Substitutions in a nanobody against a RelE/ParE family toxin

The target is a bacterial RelE/ParE family toxin from a type II toxin-antitoxin system.

Target sequence: MNHHILFTPQALEDLAQLDTPVAKRIIEKIQWLAEHLDQIQPETLTGAFANLYKLRVGHWRILYTIDAAQSQLTIHVIAHRRNVYKT

Starting nanobody, numbered sequentially along the chain: QVQLQESGGGLVQAGGSLRLSCAASAALSSLHYVGWYRQAPGKERAAAAAASPDFPLSAADSVKGRFTISRDNAKNTVYLQMNSLKPEDTAVYYCAALSLDPRRRAYWGQGTQVTVSS

Backbone model:
Amino acid sequence: MNHHILFTPQALEDLAQLDTPVAKRIIEKIQWLAEHLDQIQPETLTGAFANLYKLRVGHWRILYTIDAAQSQLTIHVIAHRRNVYKT
Amino acid sequence: QVQLQESGGGLVQAGGSLRLSCAASAALSSLHYVGWYRQAPGKERAAAAAASPDFPLSAADSVKGRFTISRDNAKNTVYLQMNSLKPEDTAVYYCAALSLDPRRRAYWGQGTQVTVSS
Repeated sequence: MNHHILFTPQALEDLAQLDTPVAKRIIEKIQWLAEHLDQIQPETLTGAFANLYKLRVGHWRILYTIDAAQSQLTIHVIAHRRNVYKT
Repeated sequence: QVQLQESGGGLVQAGGSLRLSCAASAALSSLHYVGWYRQAPGKERAAAAAASPDFPLSAADSVKGRFTISRDNAKNTVYLQMNSLKPEDTAVYYCAALSLDPRRRAYWGQGTQVTVSS
């Protein structure tokens, strides 16, 4: 089952700041995630952010949540790996 | 530069419906993402629904929610159909678009007020 993909205002602006090839590759991986979510084991964050999942695309990390009742995937932040645990 | 203009807001009674429009000054096929957002009083702006040439809009299934997004490429317009409206849906509704070619830009409309009375 495909999940609907939503971007928070922050995630939309994060995408807008990336180089076009990087942003397109990240979008393609998010689409793949939405189509295959029931076939993978999402990687959770630890600590205070344990309800967030992480998708890795090269040096980039995509933080997201899943609403299974609405088949919804919400992208919250797209950041370089060196910045992920600083906010 | 892409201009986005929302319309179709207004006052409606709970249980009613509204259709919002977001007219774009560029072809929708040139945008990688178009989405609807809303900001209720005292709250942060949050995503309400989304459409994109690169995302499966046809997979948006209104059976899971009260809001359905659609588009008319000939009119460069994205719609938000809002059904079974509740007072908590009261907000300013914005459309936003992402273009990655030739420039990486996010564009935002000015917003349209939706007020749902009980």

All structures and binding effects described here are computed, and none has been measured.

(1) L57A shortens a CDR2 leucine that has no steady contact with the target. The substitution is predicted to improve binding, and this variant replaces the starting design as the reference. The Ala57 backbone hydrogen-bonds to target His4, and binder Ser58 gains a hydrogen bond to the backbone of target Ile5. The smaller side chain may let CDR2 settle against this target strand.

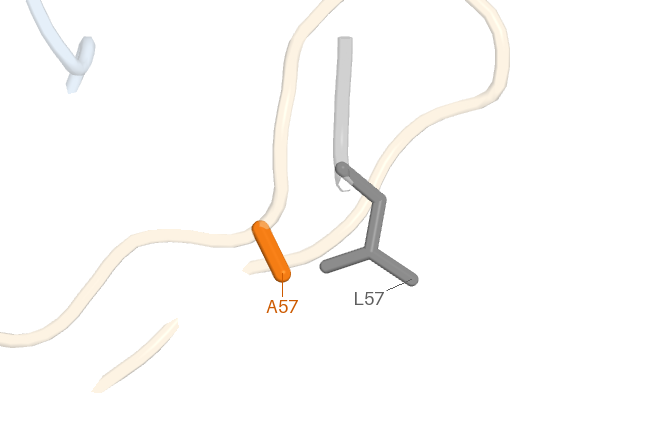
L57A, with no target residue near enough to draw; close-ups show the old side chain in gray, the new in orange and target residues in blue. Dashes in these pictures mark polar contacts in a single prediction; a bond that most other predictions lack is treated as absent in the text.

(2) L98I alters a CDR3 leucine that packs against target Leu12, Leu15 and Ala16. Computed binding goes down. Ile98 reaches target Phe7 but leaves Ala16, while binder Asp101 loses its salt bridge to target Lys24 and binder Arg104 leaves target Leu18. Branching closer to the backbone probably shifts the loop, even though the side chain remains hydrophobic.

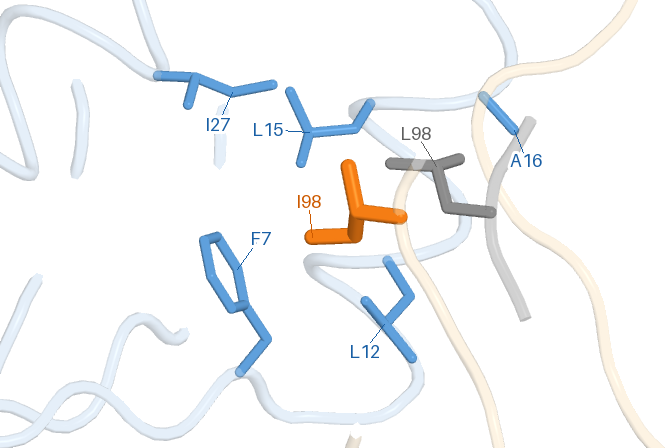
L98I with target Phe7, Leu12, Leu15, Ala16 and Ile27.

(3) F55N replaces a CDR2 phenylalanine lying against target Ile5, Phe7, Ile27 and Gln31. The variant ranks lower than the reference. Asn55 finds no lasting contact, and nearby binder residues Asp54 and Ser58 lose hydrogen bonds to the target. A small polar amide seems a poor replacement for an aromatic ring on this largely hydrophobic patch.

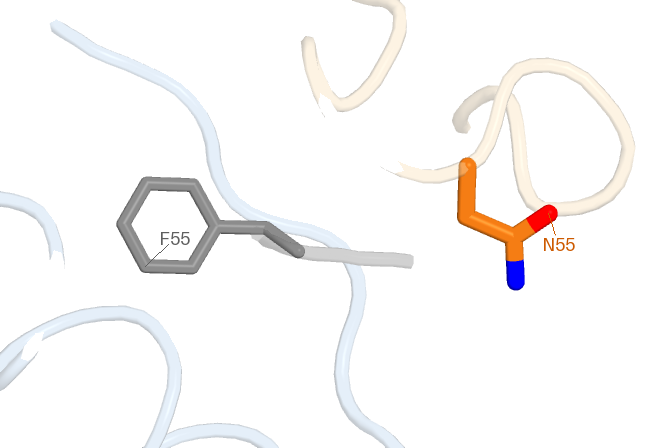
F55N, with the earlier binder laid onto the new pose and no target residue near enough to draw.

(4) D54G/P102G places glycines in CDR2 and CDR3. Asp54 rests on target Ile27 and hydrogen-bonds through its backbone to target Gln31, whereas Pro102 makes no steady contact. The predicted effect is negative. Gly54 keeps the hydrogen bond but loses the packing, and Gly102 stays off the target. Added loop flexibility may be costly, but this variant cannot separate the two substitutions.

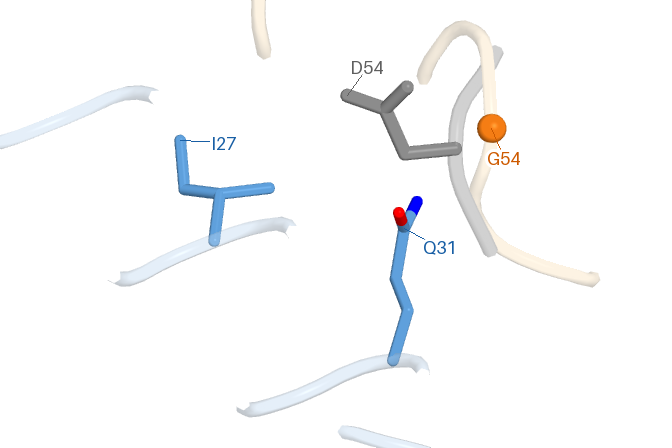
D54G with target Ile27 and Gln31.

(5) L31F/S58T changes Leu31 in CDR1, which has no steady target contact, and Ser58 in CDR2, which packs on target His4 and Leu6 and hydrogen-bonds to the Ile5 backbone. The pair is expected to enhance affinity and is carried into the new reference. Thr58 keeps the packing and hydrogen-bonds to His4 instead, while Phe31 remains out of contact. Threonine may suit the strand surface and phenylalanine may support the loops, but neither can be credited alone.

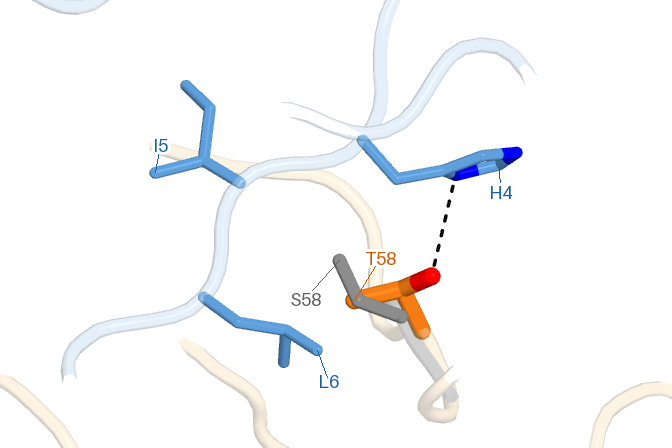
S58T with target His4, Ile5 and Leu6.

(6) Y33R replaces a CDR1 tyrosine that packs against target Phe7 and Leu12. Computed binding falls steeply. The complex can no longer be modelled with confidence, so the arginine's contacts are unknown. A flexible, charged chain is probably unable to cover these hydrophobic residues as the ring does.

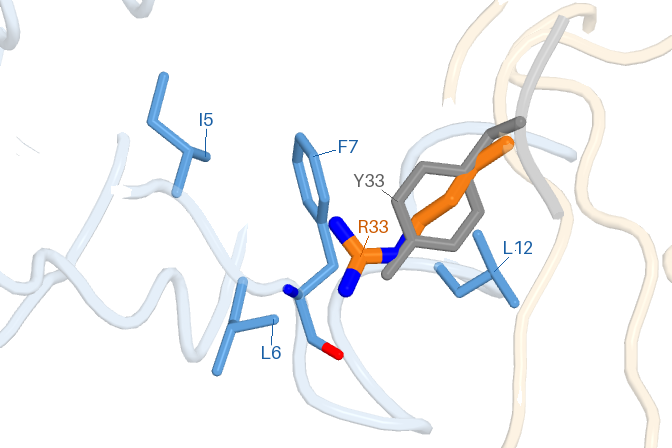
Y33R laid onto the earlier pose, with target Ile5, Leu6, Phe7 and Leu12.

(7) A59I/L100W enlarges two side chains. Ala59 in CDR2 grazes target Leu6 and Gln72, while Leu100 in CDR3 packs on target Ala23 and hydrogen-bonds through its backbone to target Thr20. The variant ranks far lower. Ile59 only brushes Gln72, and Trp100 trades the leucine's contacts for target Ile27. The salt bridge from binder Asp101 to target Lys24 also breaks. The bulky ring may displace CDR3, although Ile59 could contribute to the loss.

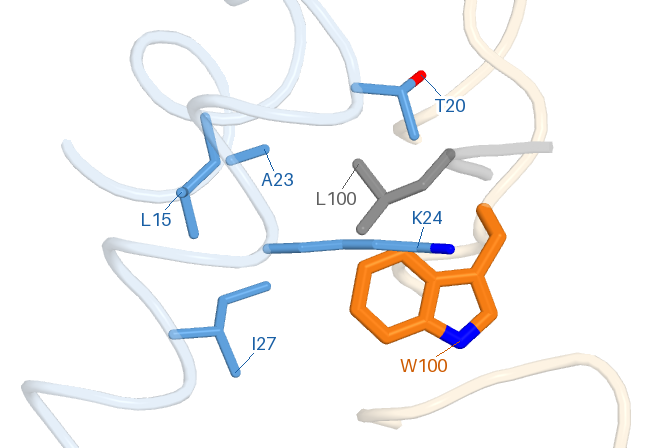
L100W with target Leu15, Thr20, Ala23, Lys24 and Ile27.

(8) L100V shortens the same leucine, which meets target Thr20 and Ala23. This is expected to reduce affinity greatly. Val100 holds no steady contact, binder Leu98 leaves target Ala16, and the Asp101 salt bridge is lost. Leucine's length and shape appear to hold this part of CDR3 against the target helix.

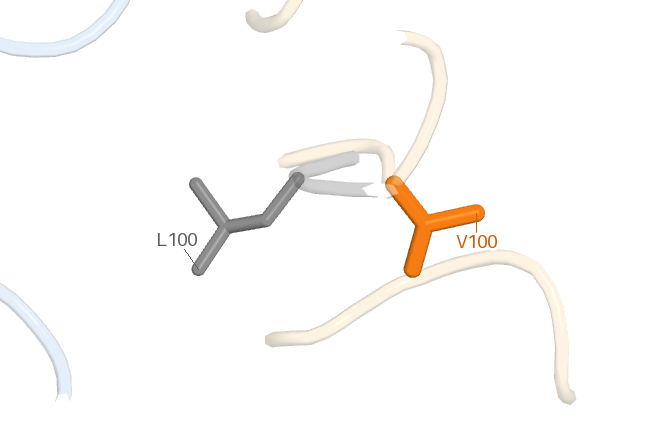
L100V, with the earlier binder laid onto the new pose and no target residue near enough to draw.

(9) R105Q removes the charge from a CDR3 residue that only grazes target Ala16. Computed binding is essentially unchanged, and the reference keeps its arginine. Gln105 makes the same marginal contact, suggesting that the charge contributes little here.

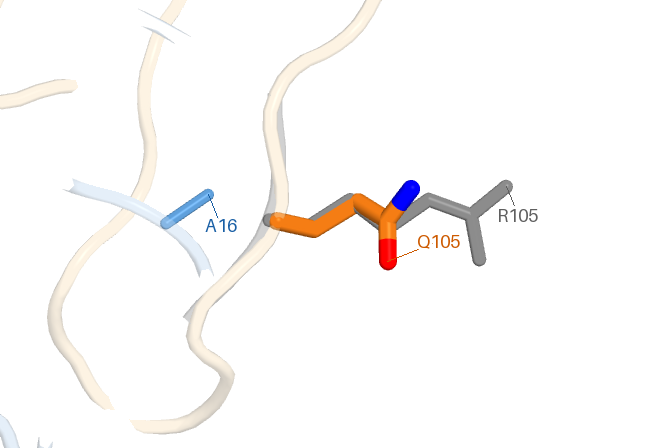
R105Q with target Ala16.

(10) L98G removes the side chain that packs against target Leu12, Leu15 and Ala16. The predicted effect is strongly negative, and no reliable arrangement of the complex emerges. Glycine probably leaves this hydrophobic surface uncovered and loosens CDR3. Together with L98I, this suggests that both the bulk and the shape of leucine matter.

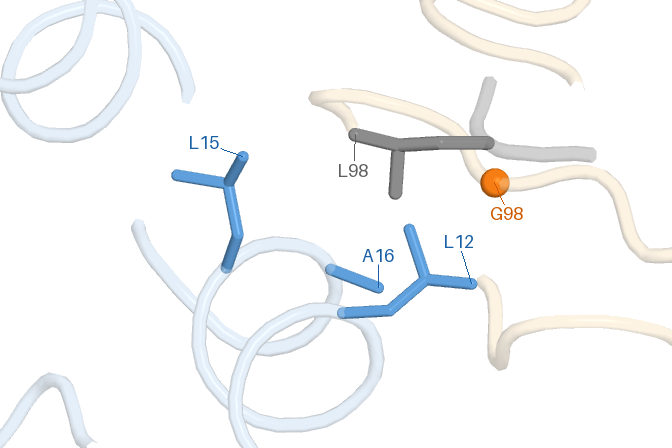
L98G with target Leu12, Leu15 and Ala16.

(11) P56Y replaces a CDR2 proline that makes no steady target contact. It is predicted to impair binding severely. Tyr56 packs on target Asn2, but binder Asp61, Leu100 and Asp101 lose contacts with target Gln72, Ala23 and Lys24, respectively. Such distant losses suggest that the added bulk, or the loss of proline's rigidity, shifts the whole binder.

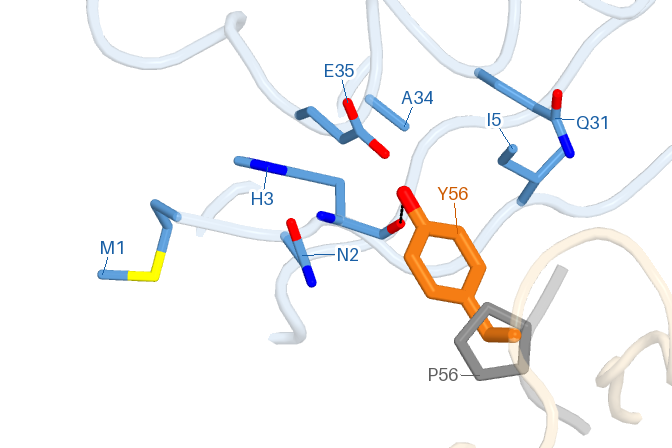
P56Y with target Met1, Asn2, His3, Ile5, Gln31, Ala34 and Glu35.

(12) L100I swaps the leucine at target Thr20 and Ala23 for its isomer. The variant ranks lower. Ile100 packs on target Ala23 and Lys24 but lacks the backbone hydrogen bond to Thr20, and binder Phe55 leaves target Phe7. Isoleucine seems large enough to keep the packing, though its branching may disturb the backbone position.

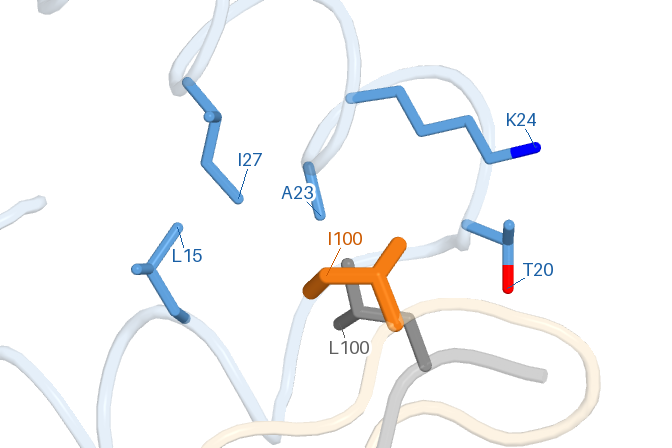
L100I with target Leu15, Thr20, Ala23, Lys24 and Ile27.

(13) L100P puts proline in place of the leucine that packs on target Ala23 and hydrogen-bonds to Thr20. Computed binding goes down sharply. Pro100 makes no lasting contact, and binder Asp101 and Arg104 lose their bonds to target Lys24 and the Leu18 backbone. Proline has no backbone NH and restricts the chain, either of which could unseat the loop.

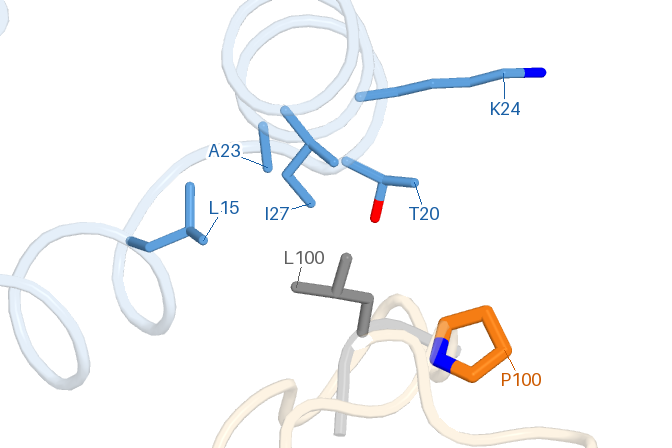
L100P with target Leu15, Thr20, Ala23, Lys24 and Ile27.

(14) R105G removes the CDR3 side chain at the position that grazes target Ala16. The predicted effect is positive, and this variant becomes the reference. Gly105 itself still only brushes Ala16. However, binder Arg104 gains a hydrogen bond to the Ala16 backbone while giving up packing on target Asp19, and binder Ala106 now packs on target Glu13. Since glutamine made no difference, the gain probably comes from glycine's small size or backbone freedom rather than the loss of charge.

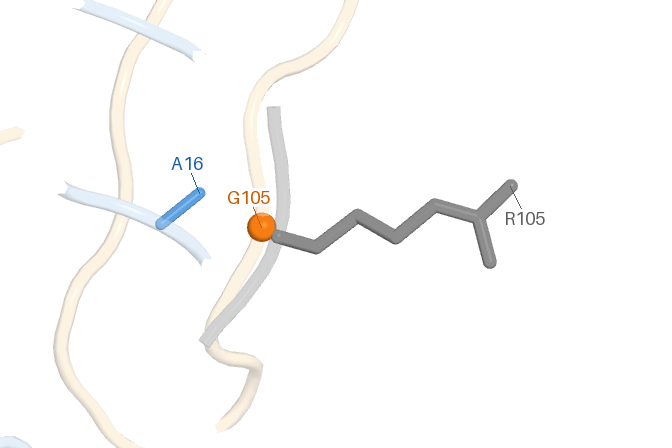
R105G with target Ala16.

(15) D54G, now on its own, removes the aspartate that rests on target Ile27 and makes a backbone hydrogen bond to Gln31. The variant ranks about level with the reference and is not adopted. Gly54 retains only a faint contact with Gln31, so the aspartate's interactions seem dispensable. This points toward P102G or the combination as the cause in variant 4, although the reference has since changed.

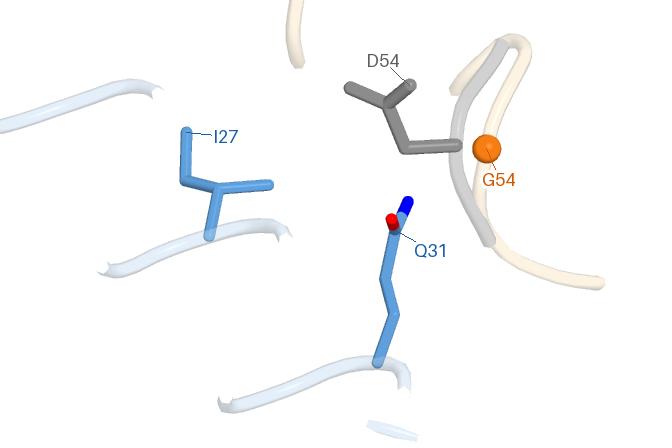
D54G with target Ile27 and Gln31.

(16) L100V/D101E changes adjacent CDR3 residues. Leu100 contacts target Thr20, Ala23 and Lys24, and Asp101 forms the salt bridge to Lys24. The pair is expected to reduce affinity. Val100 just grazes Thr20, and Glu101 makes no steady contact despite keeping the charge. Binder Pro102 and Arg103 instead meet target Asp19, suggesting a rearranged loop. L100V alone also broke the salt bridge, so the effect of glutamate is unresolved.

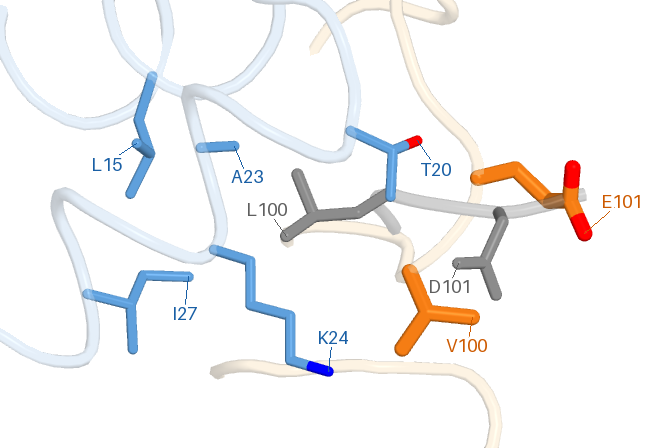
L100V/D101E with target Leu15, Thr20, Ala23, Lys24 and Ile27.

(17) Y33N replaces the tyrosine that packs on target Phe7 and Leu12 and, in the current reference, hydrogen-bonds to the Phe7 backbone. The variant ranks much lower. Asn33 keeps only the packing on Phe7, and binder Phe55 loses target Phe7 and Ile27. As with arginine, a polar side chain apparently cannot stand in for the ring, which may also help position Phe55.

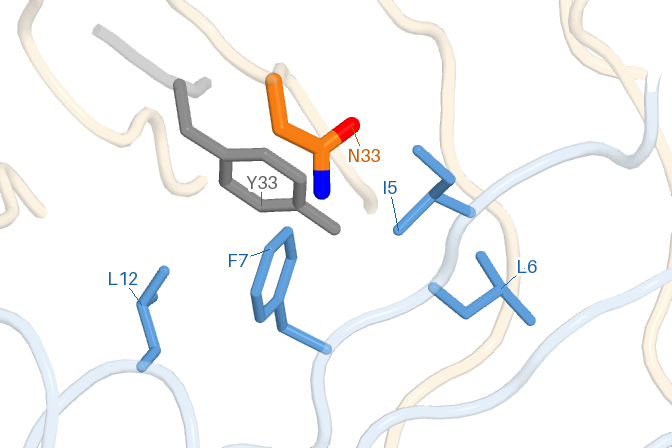
Y33N with target Ile5, Leu6, Phe7 and Leu12.

(18) A50K lengthens a CDR2 residue that lightly touches target Ile5 and Leu6. It is predicted to impair binding greatly, and the complex has no dependable structure. There is probably too little room for a long, charged side chain against this hydrophobic stretch of strand.

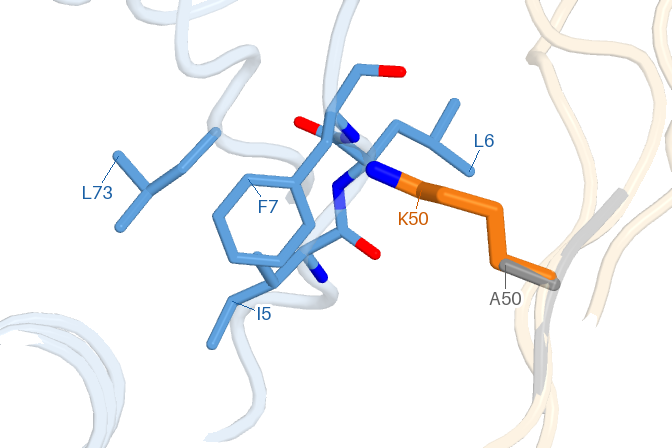
A50K laid onto the earlier pose, with target Ile5, Leu6, Phe7 and Leu73.

The best design is variant 14, which carries L31F/L57A/S58T/R105G. Its predicted binding is far better than that of the starting nanobody, and its interface is modelled with confidence.

Final sequence: QVQLQESGGGLVQAGGSLRLSCAASAALSSFHYVGWYRQAPGKERAAAAAASPDFPATAADSVKGRFTISRDNAKNTVYLQMNSLKPEDTAVYYCAALSLDPRRGAYWGQGTQVTVSS

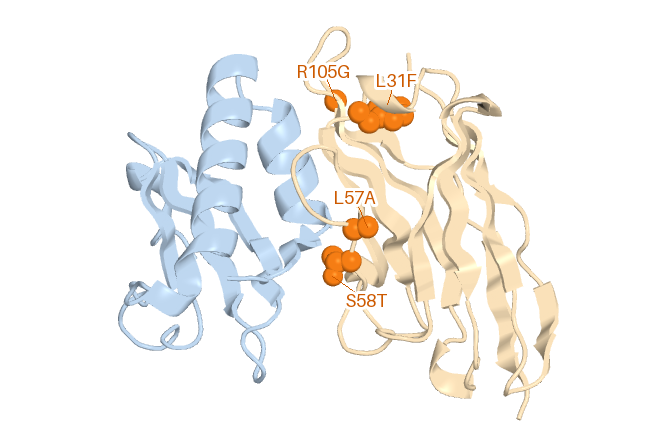
The final complex, with the target in pale blue, the binder in pale orange and side chains that differ from the start as orange spheres.

The predictions favor a binder that covers the target's hydrophobic strand and helix surfaces with closely fitting side chains. Binder Tyr33 and Phe55 supply aromatic rings around target Phe7, with Tyr33 extending to Leu12 and Phe55 to Ile5, Ile27 and Ile30. Leucine is preferred at binder position 98, against target Leu12, Leu15 and Ala16, and at position 100, against target Ala23 and Lys24 with a backbone hydrogen bond to Thr20. Binder Asp101 and Arg104 complement the charges of target Lys24 and Asp19. Framework residues Tyr37, Arg45 and Trp108 pack around target Pro9, though their importance is untested.

At the edges, the predictions favor alanine at binder position 57 and glycine at 105, which appear to let neighboring residues engage. Thr58, lying on target His4 and Leu6, is supported only together with Phe31. The changes to avoid are polar replacements for the rings at 33 and 55, a long charged residue at 50, tyrosine in place of Pro56, and even conservative replacements for the leucines at 98 and 100.